# Designing a minibinder for an Oscillospiraceae head-tail adaptor protein

A binder for this site on the head-tail adaptor protein from Oscillospiraceae had to reconcile different kinds of chemistry. Positively charged side chains projected from the target's strands, while nearby loops presented hydrophobic groups and polar backbone. Covering such a surface meant shielding its greasy parts without leaving polar groups stranded away from water. All structures and binding effects described here were computed, and none was measured experimentally.

Target sequence, possibly a single domain of the protein: MLTNADCTIYHKVYDRATHLDRWERTQYRGVNWYAKQAATVGESGLMAADTLTVRIPASESDTIPAAVGDIIVRGLFDTDITQPKELDQHEHYTITAVRDNRRGSLFMQHWRIEGK

Starting minibinder, 78 residues: QPRFPVPPGVDVSLDEKTGLLVLYVLDPDDENLANAYIFDARGTIYFDSGATGEVIRNARPPAELLDVARRARRQARQ

Here is the predicted structure of the unmutated complex.
């Protein structure tokens, strides 16, 4: 699969001991990062409607630590967060879909992540 | 990033170092599944089925996708 970037996923998990959410961080070296810039008309005029597709080459794992509402960031990050706004200075998207595209050829086997 | 119109459900990825061009195309019967048309630097076209993993050499994409590929290569030369 063609790759052009690295990425980091912050996966929200509930910590029963603290009754708080925390964010688990996973880095992926070598992904396909495809961002589309768009605009839509909202109540106050034009609004950004950027969308993202990230293709992460499949591993031996049957799962990926990613779900709708998680955060995906372009690049490798080694810093934990407590709130998503800590990522405001970096190119990031909220995950809107996680698609299992692992049944293709070895070249094409991937997890497809969609974001906005 | 394309600076030209791309059909809905089509993503364009070009490795400028190798000349390998991949069009990711959503399956017309299942929008959760993507197929690929792969254009190598020699001009051979492959179809890669996201459903089965079958790879068909000398595939014949629709003319619209051939146009996308042509435009993607032209943009990369600019």

In the starting model, the binder's first strand ran beside target N32 and Y34, with binder D11 forming salt bridges to target K36 and R55. Its second and third strands covered target L2, F107 and M108, and later segments met the target loop around S105. Each mutant carried one change to the binder and was compared with the current lead, initially this starting design.

## L20->V

The change L20->V was predicted to be tolerated, and the starting design remained the lead. Leucine, in the binder's second strand, had rested against target L2 and F107, whereas the shorter valine reached only L2. A backbone hydrogen bond from binder V12 to target Y34 also disappeared. Binder V22 and I38 still covered target F107, which may explain the tolerance.

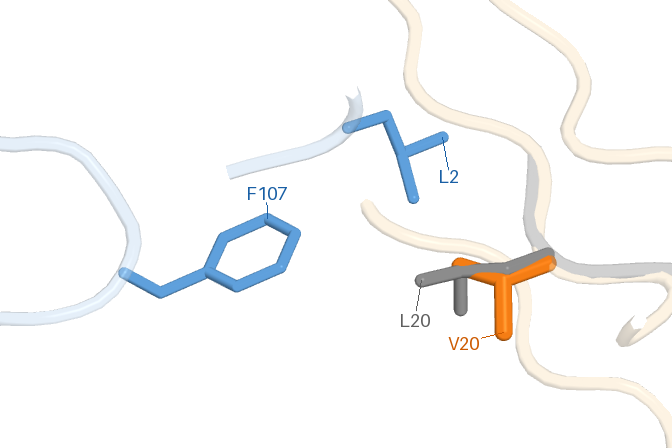
L20->V beside target L2 and F107, with the old side chain in gray, the new one in orange and target residues in blue. Each close-up shows one of several predicted models, with close polar atoms joined by dashes; a bond that most other predictions lack is treated as absent in the text.

## Y24->H

Y24->H was computed to be strongly unfavorable. This second-strand tyrosine had lain against target R55 and M108, and an aromatic ring suits both an arginine's flat face and a methionine. With histidine, the binder could not be placed reliably, so no new contacts could be described. The smaller, more polar ring probably made a poor substitute.

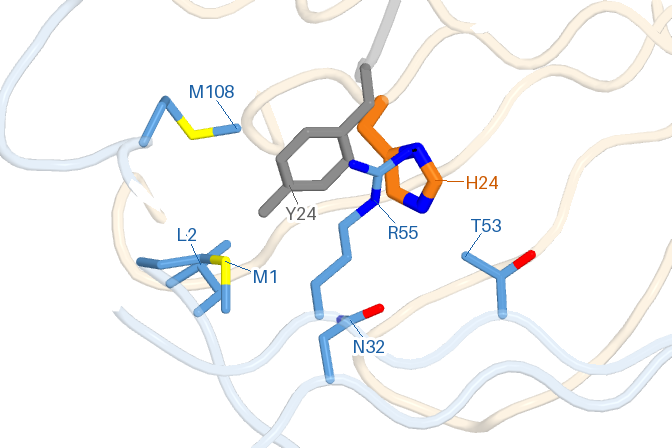
Y24->H with target M1, L2, N32, T53, R55 and M108.

## E31->A

With E31->A, the modelled interaction got stronger, and this mutant became the current lead. Both glutamate and alanine at this loop position hydrogen-bonded to target R112 through the backbone, so the contacts did not explain the gain. The glutamate had formed no salt bridge with the target, and removing it may have helped the loop settle.

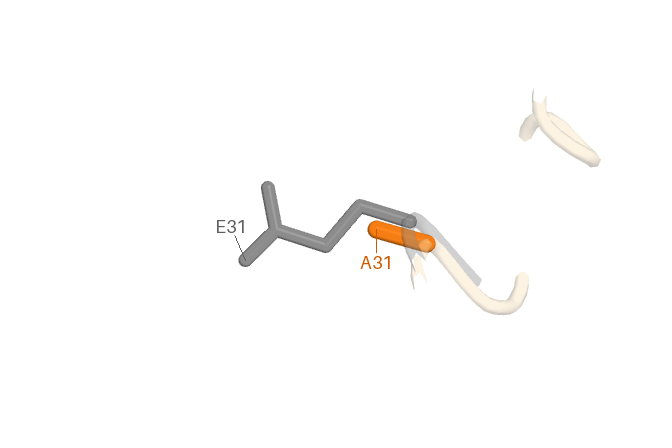
E31->A, with no target residue close enough to be drawn.

## L26->N

The calculation heavily disfavored L26->N, which was dropped. Leucine in the second strand had only grazed target R112, while asparagine hydrogen-bonded to target R55 and R112. Binder Y24 also gained contact with target M1. However, binder D11 no longer nestled against target R55, and the hydrogen bonds from binder N32 to target R99 and binder A34 to target N101 were lost. The new bonds apparently did not repay the disturbance around them.

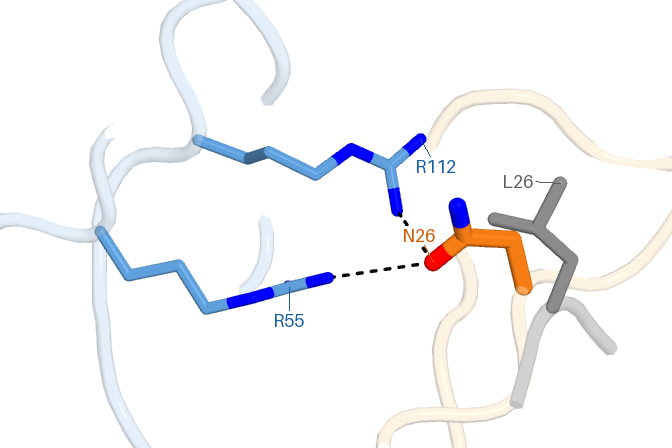
L26->N with target R55 and R112.

## V10->E

V10->E was expected to reduce affinity sharply. Valine in the first strand had made only glancing contact with target Y34 and K36. Glutamate formed a backbone hydrogen bond to target Y34 but no salt bridge, and binder S13 moved against target L2. Meanwhile, binder D11 lost its salt bridge to target K36 and its close fit against R55, and binder P2 left target Y34. Valine favors strand conformations and may have been holding this segment in position.

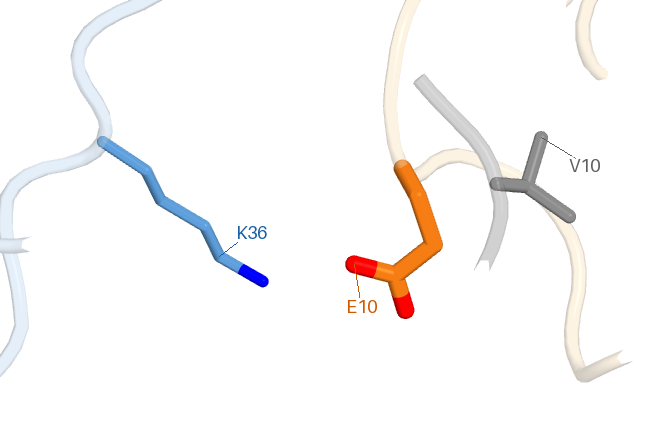
V10->E with target K36.

## D48->E

D48->E was predicted to be severely damaging. Aspartate in the fourth strand had hydrogen-bonded to target S105 and sat against target M108. The glutamate mutant yielded no dependable model of the complex. Because the charge was unchanged and the side chain grew by just a methylene group, the result suggested a need for precise geometry.

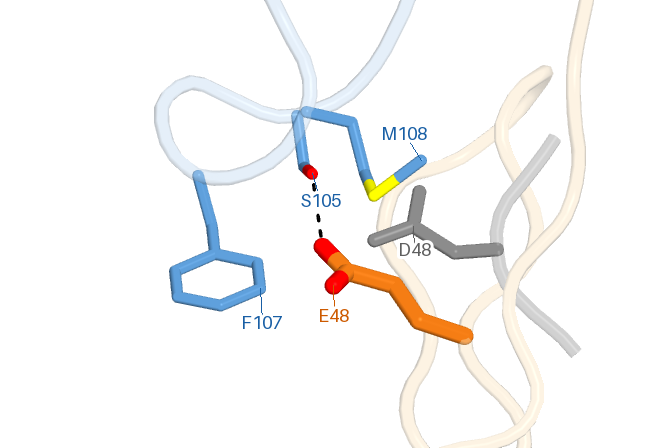
D48->E with target S105, F107 and M108.

## A34->E

A34->E was computed to be favorable and joined E31->A in the current lead. Alanine in the third strand had offered only a backbone hydrogen bond to target N101. Glutamate kept that bond, formed salt bridges with target R55 and R112, and hydrogen-bonded to target H110, fitting closely against those side chains. The gain plausibly came from delivering a carboxylate into a basic cluster while preserving the backbone contact.

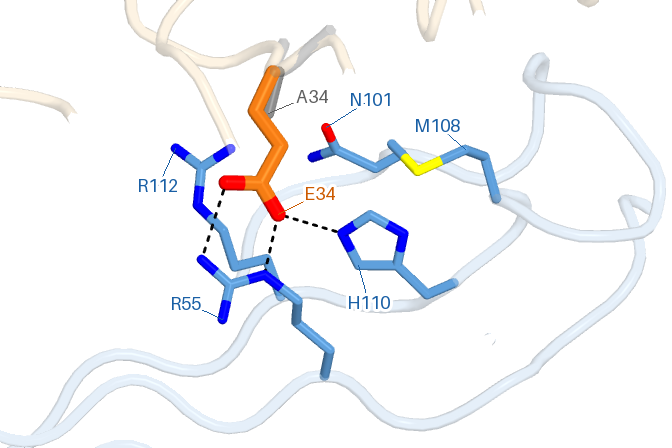
A34->E with target R55, N101, M108, H110 and R112.

## L14->N

The modelled interaction was essentially unchanged by L14->N, so the lead stayed as it was. Leucine in the first strand had merely brushed target L2, and asparagine found no consistent partner. Binder A31 and N32 lost their backbone hydrogen bonds to target R112 without an evident penalty. Position 14 appeared to contribute little directly.

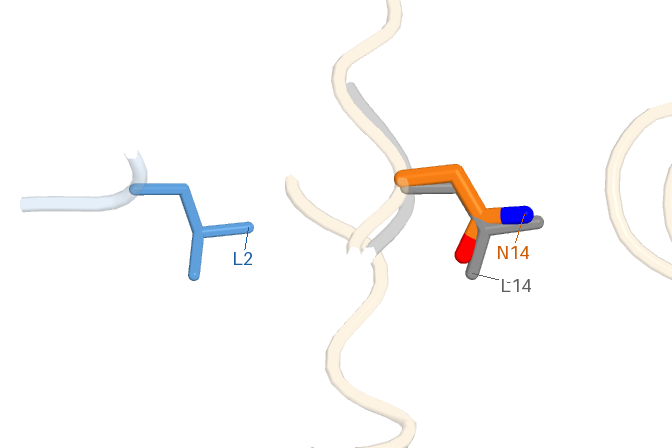
L14->N with target L2.

## Y24->R

Y24->R was disfavored by the calculation. Arginine retained tyrosine's contacts with target R55 and M108, added one with target N32, and hydrogen-bonded to the backbone of target L2. It also brought positive charge close to target R55. Elsewhere, binder P2, N32 and L33 lost contacts with target Y34, R112 and N101, respectively. Repulsion may have contributed, but the histidine and arginine results together pointed to a preference for a large, uncharged ring.

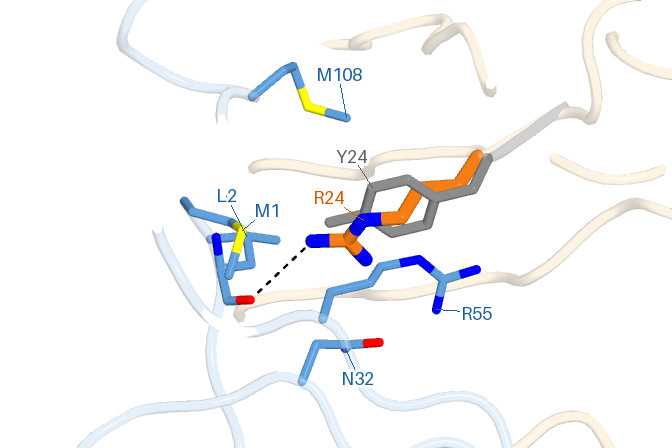
Y24->R with target M1, L2, N32, R55 and M108.

## Q1->N

Q1->N was predicted to be neutral and was not retained. At the binder's N-terminus, glutamine and asparagine each hydrogen-bonded to the backbone of target A35. A chain end can often adjust to a shorter side chain, which may be why either amide served.

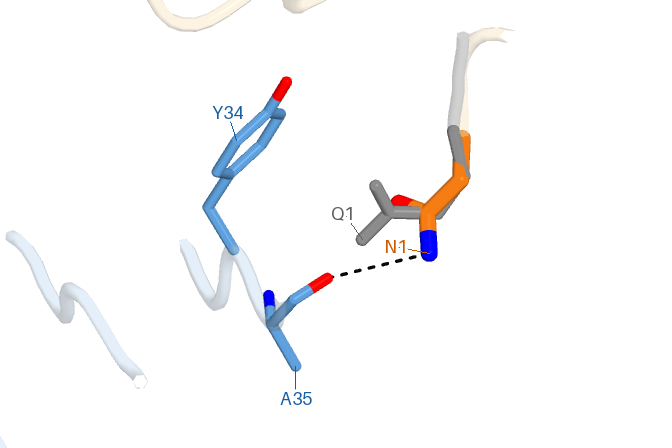
Q1->N with target Y34 and A35.

## L20->V alongside A31 and E34

On the lead containing A31 and E34, L20->V was again predicted to be tolerated and was not carried forward. Valine kept leucine's contact with target L2 and gave up the one with target F107, this time without losses elsewhere. The agreement between backgrounds suggested that position 20 did not need leucine's full reach.

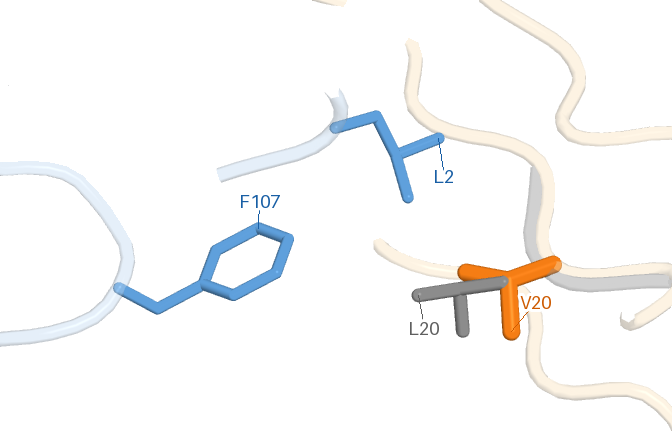
L20->V with target L2 and F107.

## L33->P

The modelled interaction got weaker with L33->P. This loop leucine had leaned on target N101, which proline scarcely reached. Binder L26 gained contact with target R112, but binder A31 lost its backbone hydrogen bond to that arginine, and binder N32 lost its hydrogen bonds to target R99 and N101. Proline restricts the backbone and lacks an amide hydrogen, so it probably distorted a loop that bound largely through its main chain.

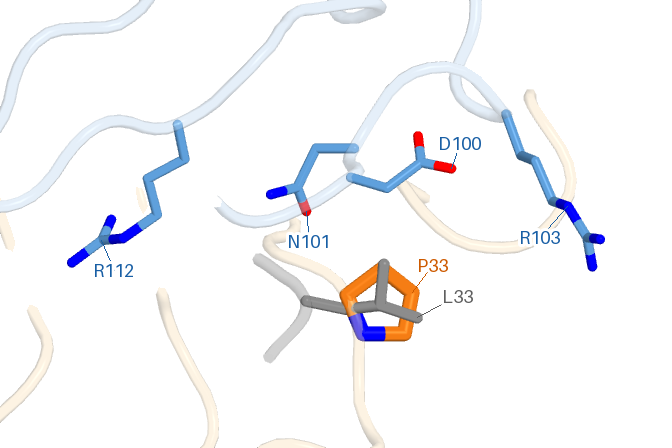
L33->P with target D100, N101, R103 and R112.

## N32->D

Binder N32->D was expected to leave affinity about the same, and the lead kept asparagine. The loop residue's hydrogen bond to target R99 became a salt bridge, while its backbone bonds to target N101 and R112 persisted. Binder G50 lost its backbone hydrogen bond with target G104. That loss may have offset any gain, or the new charge pair may simply have been worth little.

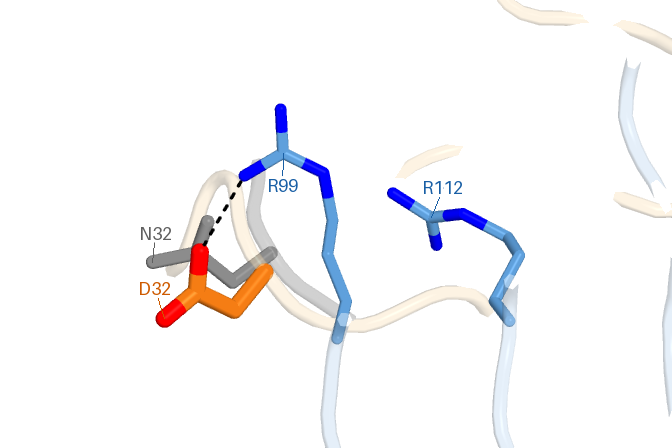
Binder N32->D with target R99 and R112.

## D48->R

D48->R was computed to be unfavorable. Arginine stayed against target M108 but exchanged aspartate's hydrogen bond to target S105 for bonds to the backbone of target N101 and R103. Binder G50 and A51 also gained backbone bonds to target R103. Against this, binder V22 left target F107, and binder A31 and N32 lost their backbone bonds to target R112. The rearranged network seemed only a partial replacement for the original.

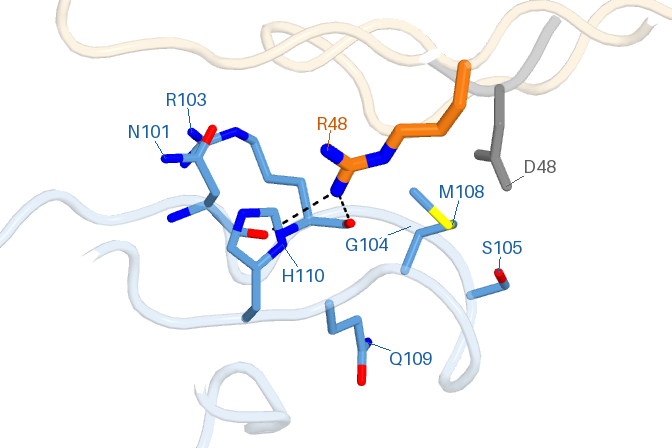
D48->R with target N101, R103, G104, S105, M108, Q109 and H110.

## D48->V

A large drop in affinity was expected for D48->V. Valine preserved the contact with target M108, but its nonpolar side chain could not hydrogen-bond to target S105. Binder G50 lost its backbone bond with target G104, while binder N32 and L33 lost contacts with target R112 and N101, respectively. Hydrophobic contact alone appeared insufficient here.

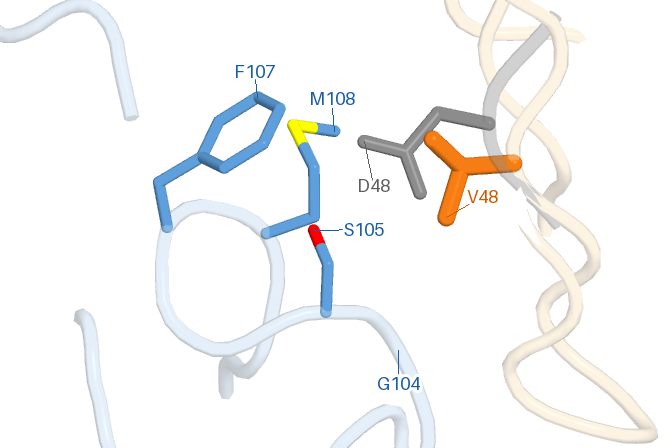
D48->V with target G104, S105, F107 and M108.

## D48->G

The modelled interaction got much weaker with D48->G. Glycine gave up the hydrogen bond to target S105 and nearly all contact with target M108. Binder Y24 also came away from that methionine, and binder N32 and L33 lost the same contacts as in the valine mutant. Since longer, oppositely charged, nonpolar and absent side chains all fared worse, aspartate's short polar link to target S105 probably helped position the wider interface.

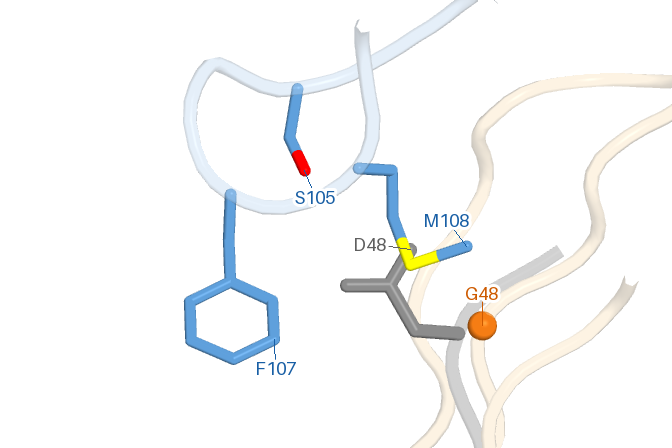
D48->G with target S105, F107 and M108.

## S49->T

S49->T was predicted to be tolerated, without displacing the lead. Serine and threonine at this fourth-strand position both lay at the fringe of target G104 and S105. The added methyl group created no new contact, consistent with a side chain that had little role in the interface.

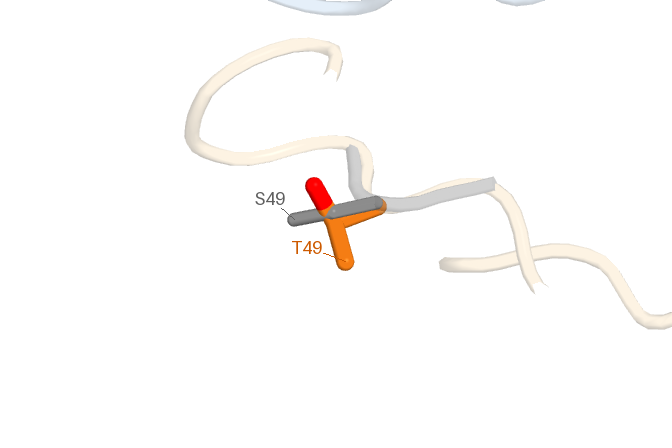
S49->T, with no target residue near enough to be drawn.

## N32->V

The calculation was indifferent to binder N32->V, which was not adopted. Valine rested against target R99 instead of hydrogen-bonding to it, and the backbone bonds to target N101 and R112 survived. Binder L33 lost its contact with target N101. With asparagine, aspartate and valine performing alike, the backbone seemed to matter more than the side chain here.

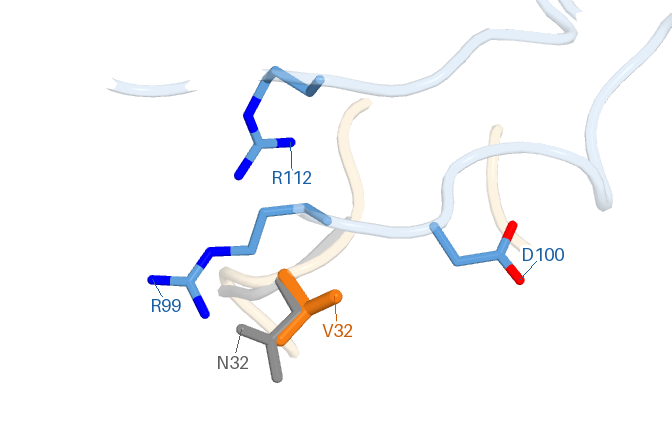
Binder N32->V with target R99, D100 and R112.

## The resulting design

The best design combined E31->A and A34->E. Its interface was modelled with confidence, and it was computed to be much more favorable than the starting design.

Final sequence: QPRFPVPPGVDVSLDEKTGLLVLYVLDPDDANLENAYIFDARGTIYFDSGATGEVIRNARPPAELLDVARRARRQARQ

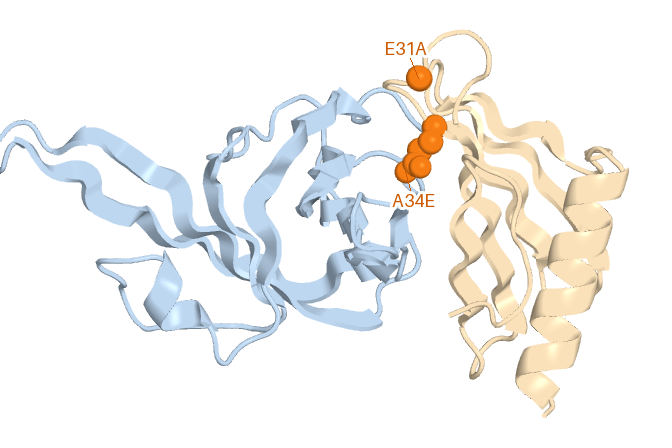
The whole final complex, with the target in pale blue, the binder in pale orange and the side chains that differ from the start as orange spheres.

## What this target wants from a binder

The predictions favored accurately placed acidic groups: binder E34 among target R55, H110 and R112, and the short D48 beside target S105. Binder D11 paired with target K36 and R55, although it was never varied. Acid was not helpful everywhere, being neutral at binder position 32 and inferior to valine at 10 and alanine at 31.

The models also favored tyrosine at binder position 24, against target R55 and M108. Binder L20, V22, A36 and I38 supplied hydrophobic cover for the patch formed by target L2, F107 and M108. Of those, only position 20 was varied, and it accepted valine. Binder residues 31, 32 and 34 gripped target N101 and R112 through the backbone, while positions 1, 14, 32 and 49 tolerated the substitutions tried.

The calculations argued against replacing binder D48 or Y24, and against proline at 33, asparagine at 26 or glutamate at 10. Several disfavored mutants gained hydrogen bonds locally while losing contacts elsewhere, so the predictions favored adding a well-matched side chain where the surrounding interface stayed intact.